# Varying a minibinder against a Pseudomonas HPt domain-containing protein

The target was an HPt domain-containing protein from Pseudomonas.

Target sequence: MSNNPVDFNVLSTLRDVMEAEYPALLKVFISDSTLRVNDMTLLLRDPSFTTSATASLQRLGLMAHSFKGSTGNMGATHLSELCLQLEEQGRGMVEADDAQIRSLVSQIRDEFFVVRAIFERELERCHANH

Starting binder: KEKTKKDKKDLRRYRKIMRKFFKKMGIKDERFFVRAFFKLFPFYKANAGKVTEKKGLEAFKKVIDNYGIDYEDVKDLFN

The predicted pose of the binder on its target:
């Protein structure tokens, strides 16, 4: 049953607009997003990270805000929603909760791997069609 | 949600114009254009048909010059 991790209409629009540069867009998104997810994980593993430190929350909020935008633009709606929830924690829109932050980053990582697999298959399709 | 045929044509036109500008700047990182244009894609999408070529180039140049600028940083260039 398709509760689709990627919105097909968004992807179709991107393909039509980017034309020959569409594979480059997919490659850039995959590589940049992999680094972003890794950076979030490393931030939470840093011993100096604490939800009582404004600087830690501000860094997390900026990462979440940026990833929310790029994932939304690529049609990864659920991933973008998870990023919004993480952003709300990091920017003080809700009371920060260490357990919830770690859970959200874990969910973001898991959802990203699903989205990445879809885009990797899309990229393979682009190469097969020449 | 789903873009019209006219909006898609306008977005393609903006991409081609920005590609020409990128080449004139002599930037050698081929993926940099894709990143910069994609950063501005929500702006172009929301304003398809309303953005003059001059204003679109100003926004793209600003993103290139200050890599890391997102849509929020450049939307004021267009009203």
């Amino acid at each position: 049953m398709s509760n689709n991790p990627v919105d097909f209409n968004v992807l179709s629009t991107l393909r039509d607009v980017m034309e020959a540069e569409y594979p480059a867009l997919l490659k850039v998104f995959i590589s940049d997003s992999t680094l972003r997810v890794n950076d979030m994980t490393l931030l939470l593993r840093d011993p100096s990270f604490t939800t009582s430190a404004t600087a830690s929350l501000q860094r997390l909020g900026l990462m979440a805000h940026s990833f929310k935008g790029s994932t939304g633009n690529m049609g990864a709606t659920h991933l973008s929603e998870l990023c919004l929830q993480l952003e709300e924690q990091g920017r003080g829109m809700v009371e920060a909760d260490d357990a919830q932050i770690r859970s959200l980053v874990s969910q973001i990582r898991d959802e990203f791997f699903v989205v990445r697999a879809i885009f990797e298959r899309e990229l393979e399709r682009c190469h097969a069609n020449h | 949600k789903e873009k019209t045929k006219k909006d898609k044509k306008d977005l393609r036109r903006y991409r081609k114009i920005m590609r020409k500008f990128f080449k004139k700047m002599g930037i050698k990182d081929e993926r940099f254009f894709v990143r910069a244009f994609f950063k501005l894609f929500p702006f172009y999408k929301a304003n398809a048909g309303k953005v003059t070529e001059k204003k679109g180039l100003e926004a793209f140049k600003k993103v290139i010059d200050n890599y890391g600028i997102d849509y929020e940083d450049v939307k004021d260039l267009f009203n």

All structures and binding outcomes described here were computed, and none was measured.

## 1. Candidate R35F, F38L, K39D

Three changes were made together in the binder's second helix. R35 had rested on target V28 and formed a salt bridge with target D32, F38 had covered target L25, S70, N73 and M74, and K39 had lacked a steady partner.

This candidate was predicted to bind more strongly than the starting design and became the reference, the design on which further changes were made. F35 lay against target V28, F29, D32 and S70. L38 met target L25, N73 and M74, with a backbone hydrogen bond to N73, which binder D39 only grazed. The nonpolar side chains may have fitted this patch better, but no single change could be credited.

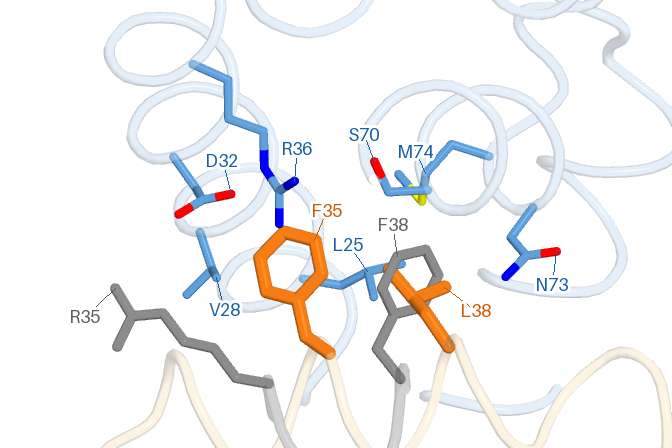
F38L and R35F near target L25, V28, D32, S70, N73 and M74, with old side chains gray, new ones orange and target residues blue. Throughout, dashed lines are the polar contacts of just the one model drawn; the text goes by what most predictions agree on, which may be fewer bonds.

## 2. Candidate L11Y

Binder L11, in the first helix, had leaned on target V17. L11Y brought a large loss of predicted affinity. The complex could not be modelled with confidence, perhaps because tyrosine was too bulky for the space beside the valine.

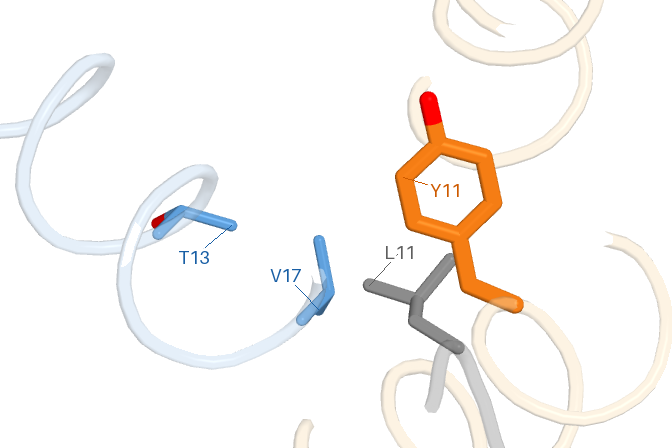
L11Y beside target T13 and V17.

## 3. Candidate F33Q

Binder F33, in the second helix, had only brushed target E21. With F33Q, recognition of the target was expected to deteriorate sharply, and no reliable placement emerged. So faint a contact did not explain the loss, although the ring may have supported the binder's own fold.

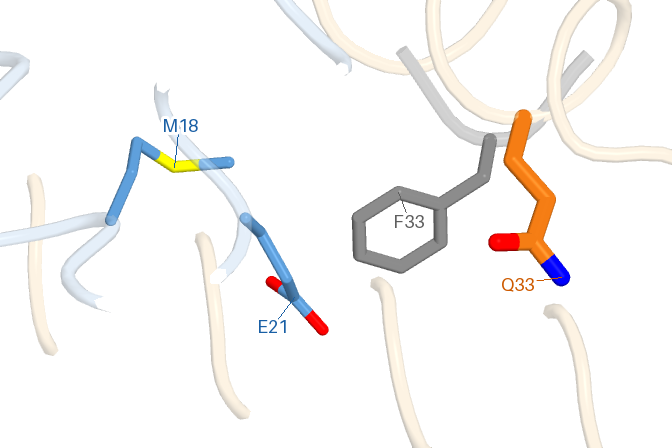
F33Q near target M18 and E21.

## 4. Candidate E30V

In the second helix, binder E30 had held its negative charge close to that of target E21. The E30V candidate was predicted to bind far more weakly than the reference, and its position on the target was uncertain. The contacts offered no explanation, since removing a repulsion would ordinarily help.

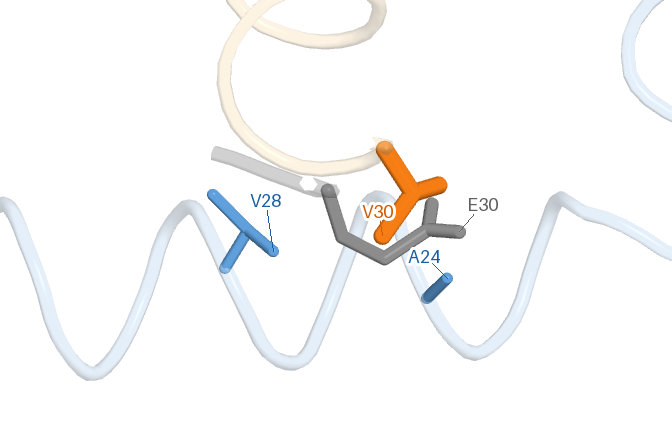
E30V with target A24 and V28.

## 5. Candidate K3L

Binder K3, in a loop near the amino terminus, had made no lasting contact with the target. K3L gave a large gain in predicted affinity and was carried into the reference.

L3 settled against target T13. Elsewhere, binder K8 reached target V17, binder R12 formed a salt bridge with target D16, and binder F33 met target M18, while binder F35 left target F29. Leucine probably suited the methyl group of the threonine better than a charged lysine did, securing this end of the binder.

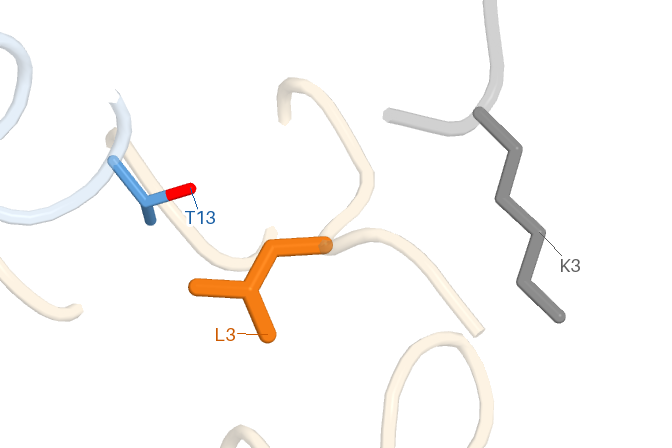
K3L beside target T13, with the old binder superimposed on the new pose.

## 6. Candidate R12P

Binder R12, in the first helix, had hydrogen-bonded to the backbone of target D16, formed salt bridges with target D16 and E19, and lain against target V17 and E19. Recognition was predicted to deteriorate with R12P. Proline still touched target V17 and E19 but made none of the polar bonds. Its inability to donate a hydrogen bond, or its tendency to distort helices, may have been responsible.

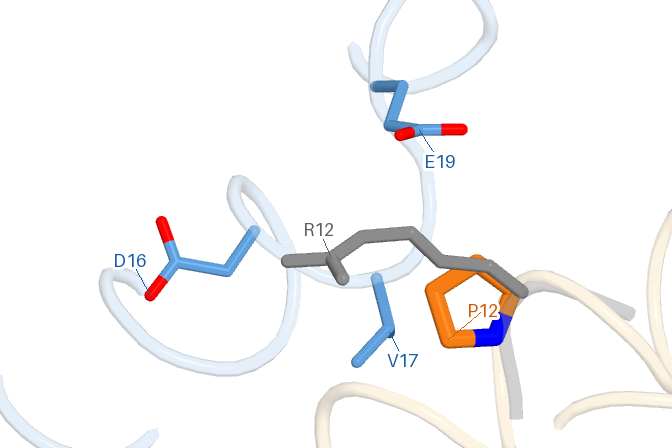
R12P facing target D16, V17 and E19.

## 7. Candidate R15P

One turn along, binder R15 had hydrogen-bonded to the backbone of target V17, rested on target M18 and formed salt bridges with target E19 and E21. The R15P candidate was modelled as a far weaker binder than the reference. P15 touched target V17 and M18 without polar bonds, and a new salt bridge from binder K16 to target E19 did not compensate. Helix strain may have added to the cost of losing arginine's bonds.

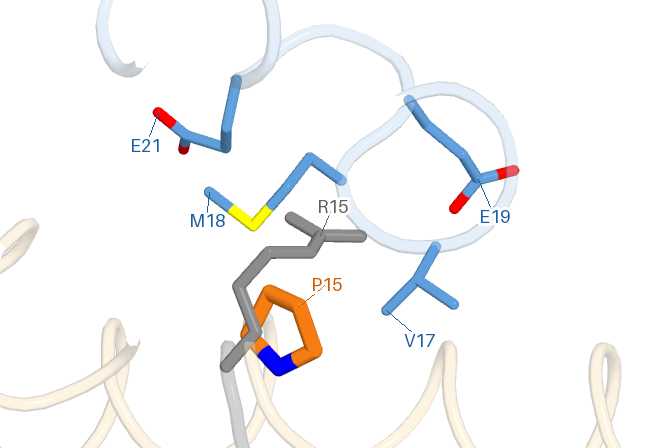
R15P among target V17, M18, E19 and E21.

## 8. Candidate L3H

In the binder's loop, L3 had sat against target T13. L3H led to a loss of predicted affinity. Histidine only skimmed the threonine, and the salt bridge between binder R12 and target D16 disappeared. Like lysine, it seemed too polar or wrongly shaped to hold the loop in place.

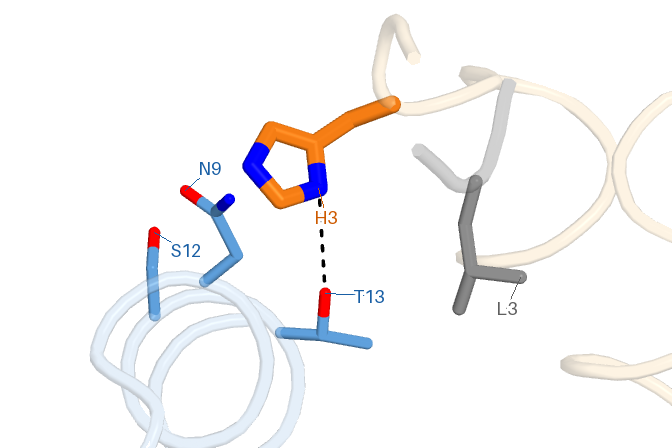
L3H near target N9, S12 and T13, with the old binder superimposed on the new pose.

## 9. Candidate R12N

Binder R12 had paired with the acidic target residues D16 and E19 and bonded to the backbone of the former. With R12N, recognition was expected to continue essentially unaltered, and the reference kept arginine. N12 hydrogen-bonded to target E19 and to the backbone of target V17. Set beside proline, this suggested that a hydrogen-bond donor could serve here without a positive charge.

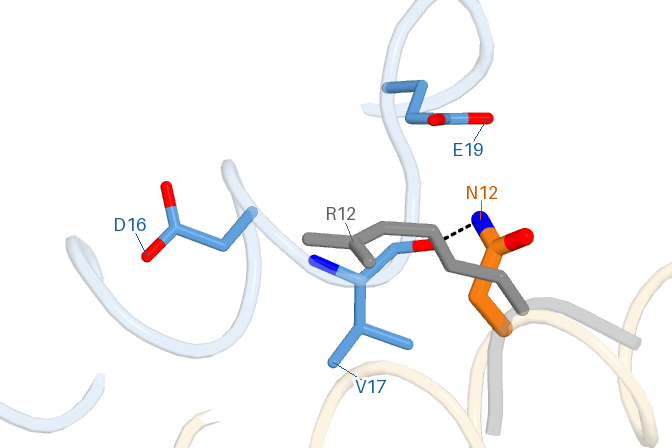
R12N facing target D16, V17 and E19.

## 10. Candidate R15A

The long side chain of binder R15 had spanned target V17, M18, E19 and E21. The R15A candidate was predicted to bind far more weakly than the reference. Alanine made no persistent contact with the target. Because it is well tolerated in helices, the loss pointed to the missing arginine interactions more than to a disturbed backbone.

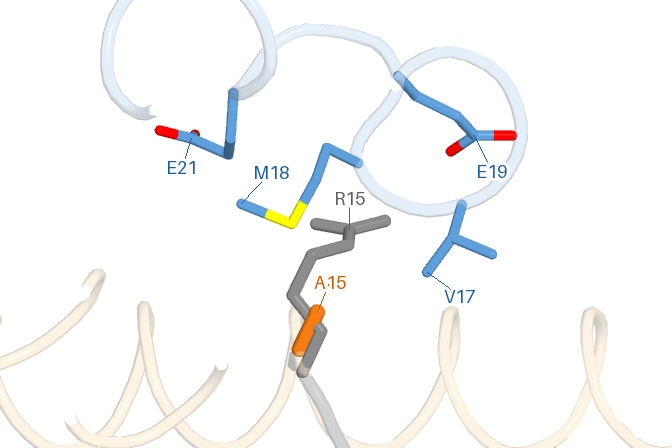
R15A with target V17, M18, E19 and E21.

## 11. Candidate R15I

Besides its polar bonds, binder R15 had made contact with target M18. R15I produced a loss of predicted affinity, though a smaller one than alanine or proline had. Isoleucine lay against target V17 and M18. Its nonpolar bulk probably recovered part of arginine's contribution, but could replace neither the hydrogen bond nor the salt bridges.

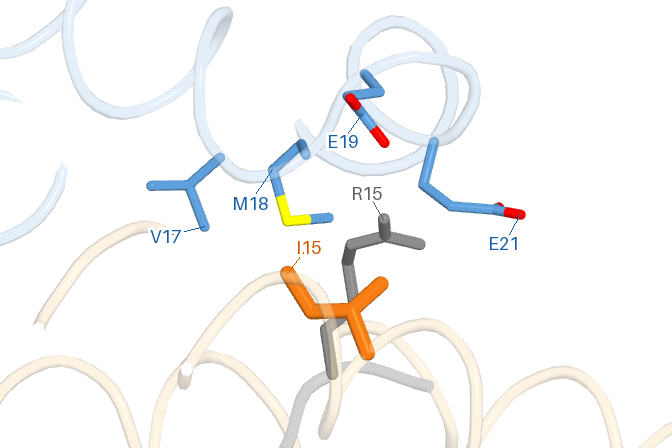
R15I beside target V17, M18, E19 and E21.

## 12. Candidate L38E

Binder L38, in the second helix, had nestled against target L25 and M74, with a backbone hydrogen bond to target N73. L38E was predicted to impair recognition severely, and no trustworthy arrangement of the complex was found. The likely cause was the cost of stripping water from a charged group to bury it between leucine and methionine.

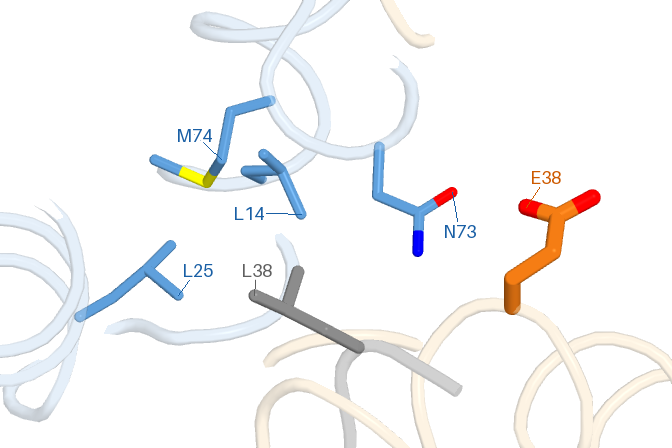
L38E near target L14, L25, N73 and M74, with the candidate superimposed on the earlier design's pose.

## 13. Candidate R15Y

Binder R15 had offered a positive charge to target E19 and E21. The R15Y candidate was computed to be a much weaker binder than the reference. Tyrosine rested on target M18 and E21 but formed neither the salt bridges nor the backbone hydrogen bond. A large side chain was apparently not enough.

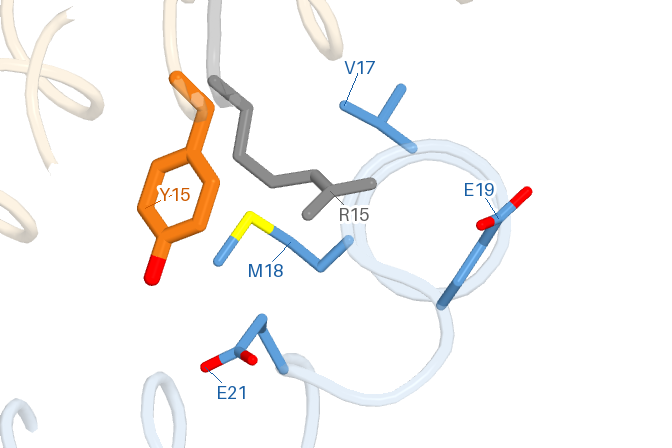
R15Y among target V17, M18, E19 and E21.

## 14. Candidate F35S

Binder F35, in the second helix, had lain across target V28 and D32. F35S left predicted affinity about level, and the reference kept phenylalanine. Serine had no steady partner, so the ring's contacts appeared dispensable. This hinted that the first candidate's gain had come from removing R35 or from the accompanying changes.

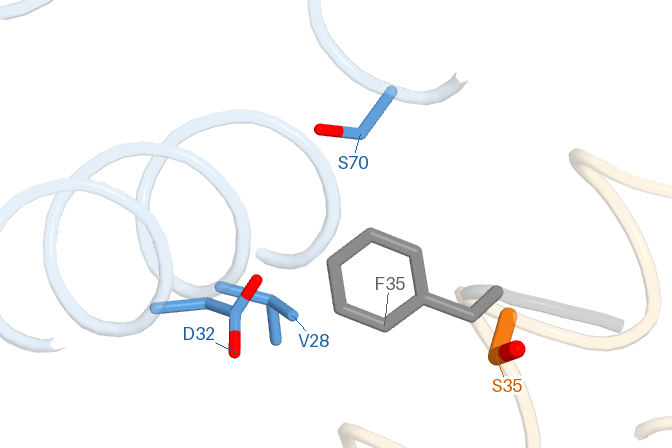
F35S near target V28, D32 and S70.

## 15. Candidate F37W

In the same helix, binder F37 had touched target V17 and M18. With F37W, recognition was expected to deteriorate. Tryptophan kept those partners and reached target L14, while binder F33 lost touch with target M18. The larger ring may have crowded its neighbors, though the contacts alone did not settle the cause.

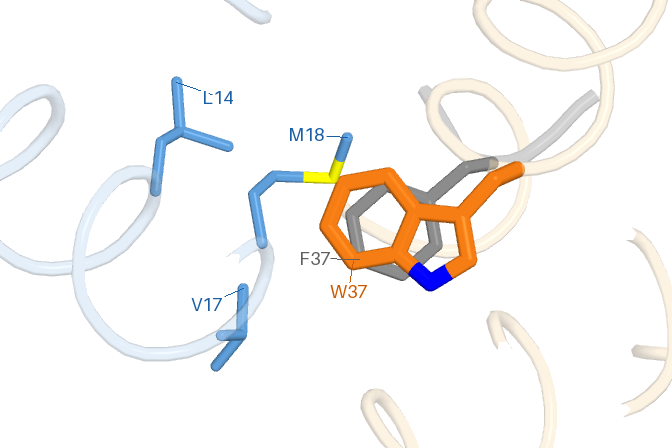
F37W against target L14, V17 and M18.

## 16. Candidate F41D

A turn further on, binder F41 had covered target T13 and L14. The F41D candidate was predicted to bind far more weakly than the reference and could not be placed reliably. A short, charged aspartate was presumably a poor substitute for a ring on this largely nonpolar surface.

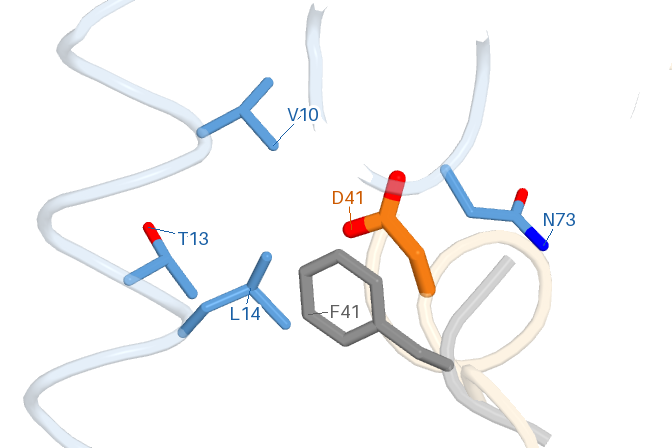
F41D near target V10, T13, L14 and N73, with the candidate superimposed on the earlier design's pose.

## 17. Candidate R15E

R15E reversed the charge of the binder residue that had bridged target E19 and E21. The result was a large loss of predicted affinity. E15 retained contact only with target M18, and was probably repelled by the glutamates that had attracted arginine.

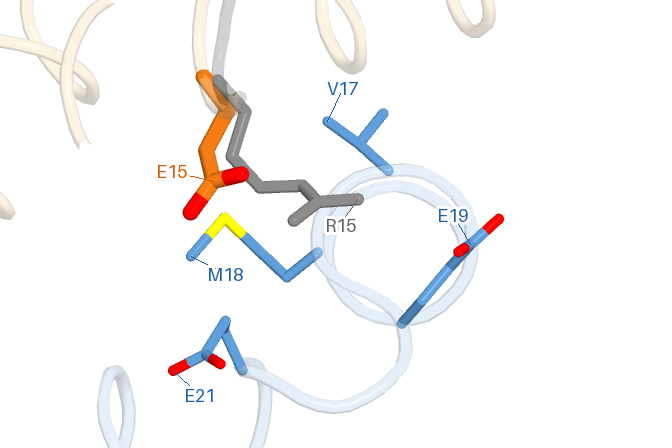
R15E with target V17, M18, E19 and E21.

## 18. Candidate P42G

Binder P42, in the second helix, had rested against target N73. With P42G, recognition was predicted to improve, and this candidate became the reference.

Glycine scarcely reached target N73, but contacts appeared between binder F35 and target F29, binder L38 and target L14, and binder F41 and target V10. Binder R12 lost its salt bridge to target E19, and binder F33 left target M18 and E21. Removing the rigid proline may have let the helix seat its nonpolar side chains more closely.

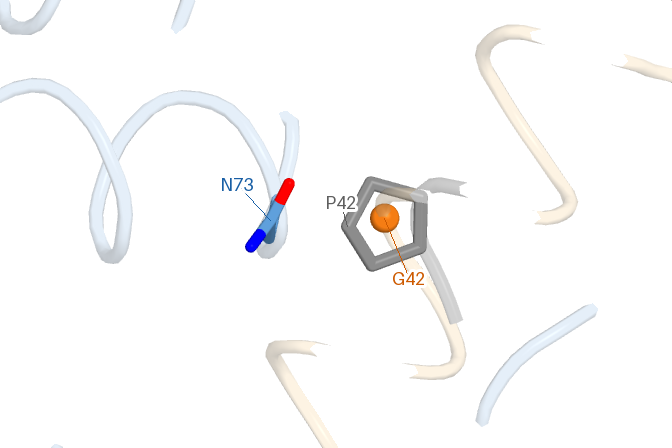
P42G beside target N73.

## What the target favors

The best design carried K3L, R35F, F38L, K39D and P42G. Its interface was modelled with confidence, and its predicted binding was far stronger than that of the starting design.

Final binder: KELTKKDKKDLRRYRKIMRKFFKKMGIKDERFFVFAFLDLFGFYKANAGKVTEKKGLEAFKKVIDNYGIDYEDVKDLFN

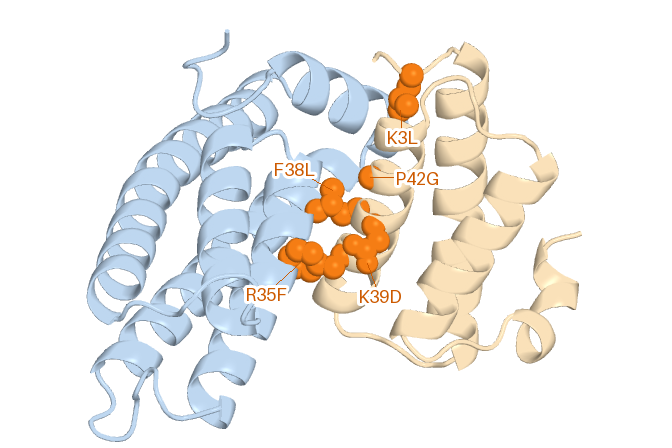
The final complex, with the target pale blue, the binder pale orange and side chains that differ from the start as orange spheres.

On the binder's first helix, the predictions favored arginine at position 15, where it joined the backbone of target V17 to the acidic target residues E19 and E21. Every replacement tried was worse. Binder position 12 accepted either arginine or asparagine as a hydrogen-bond donor.

Elsewhere they favored nonpolar binder side chains of suitable size: L3 against target T13, L11 against target V17, F37 against target V17 and M18, and L38 and F41 on the surface around target L14. Glycine was preferred to proline at binder position 42, while position 35 tolerated serine. Binder E30 and F33 were best retained, although their contacts did not show why.

The predictions disfavored proline at binder positions 12 and 15, negative charge at 15, 38 and 41, lysine or histidine at 3, and bulkier aromatic side chains at 11 and 37.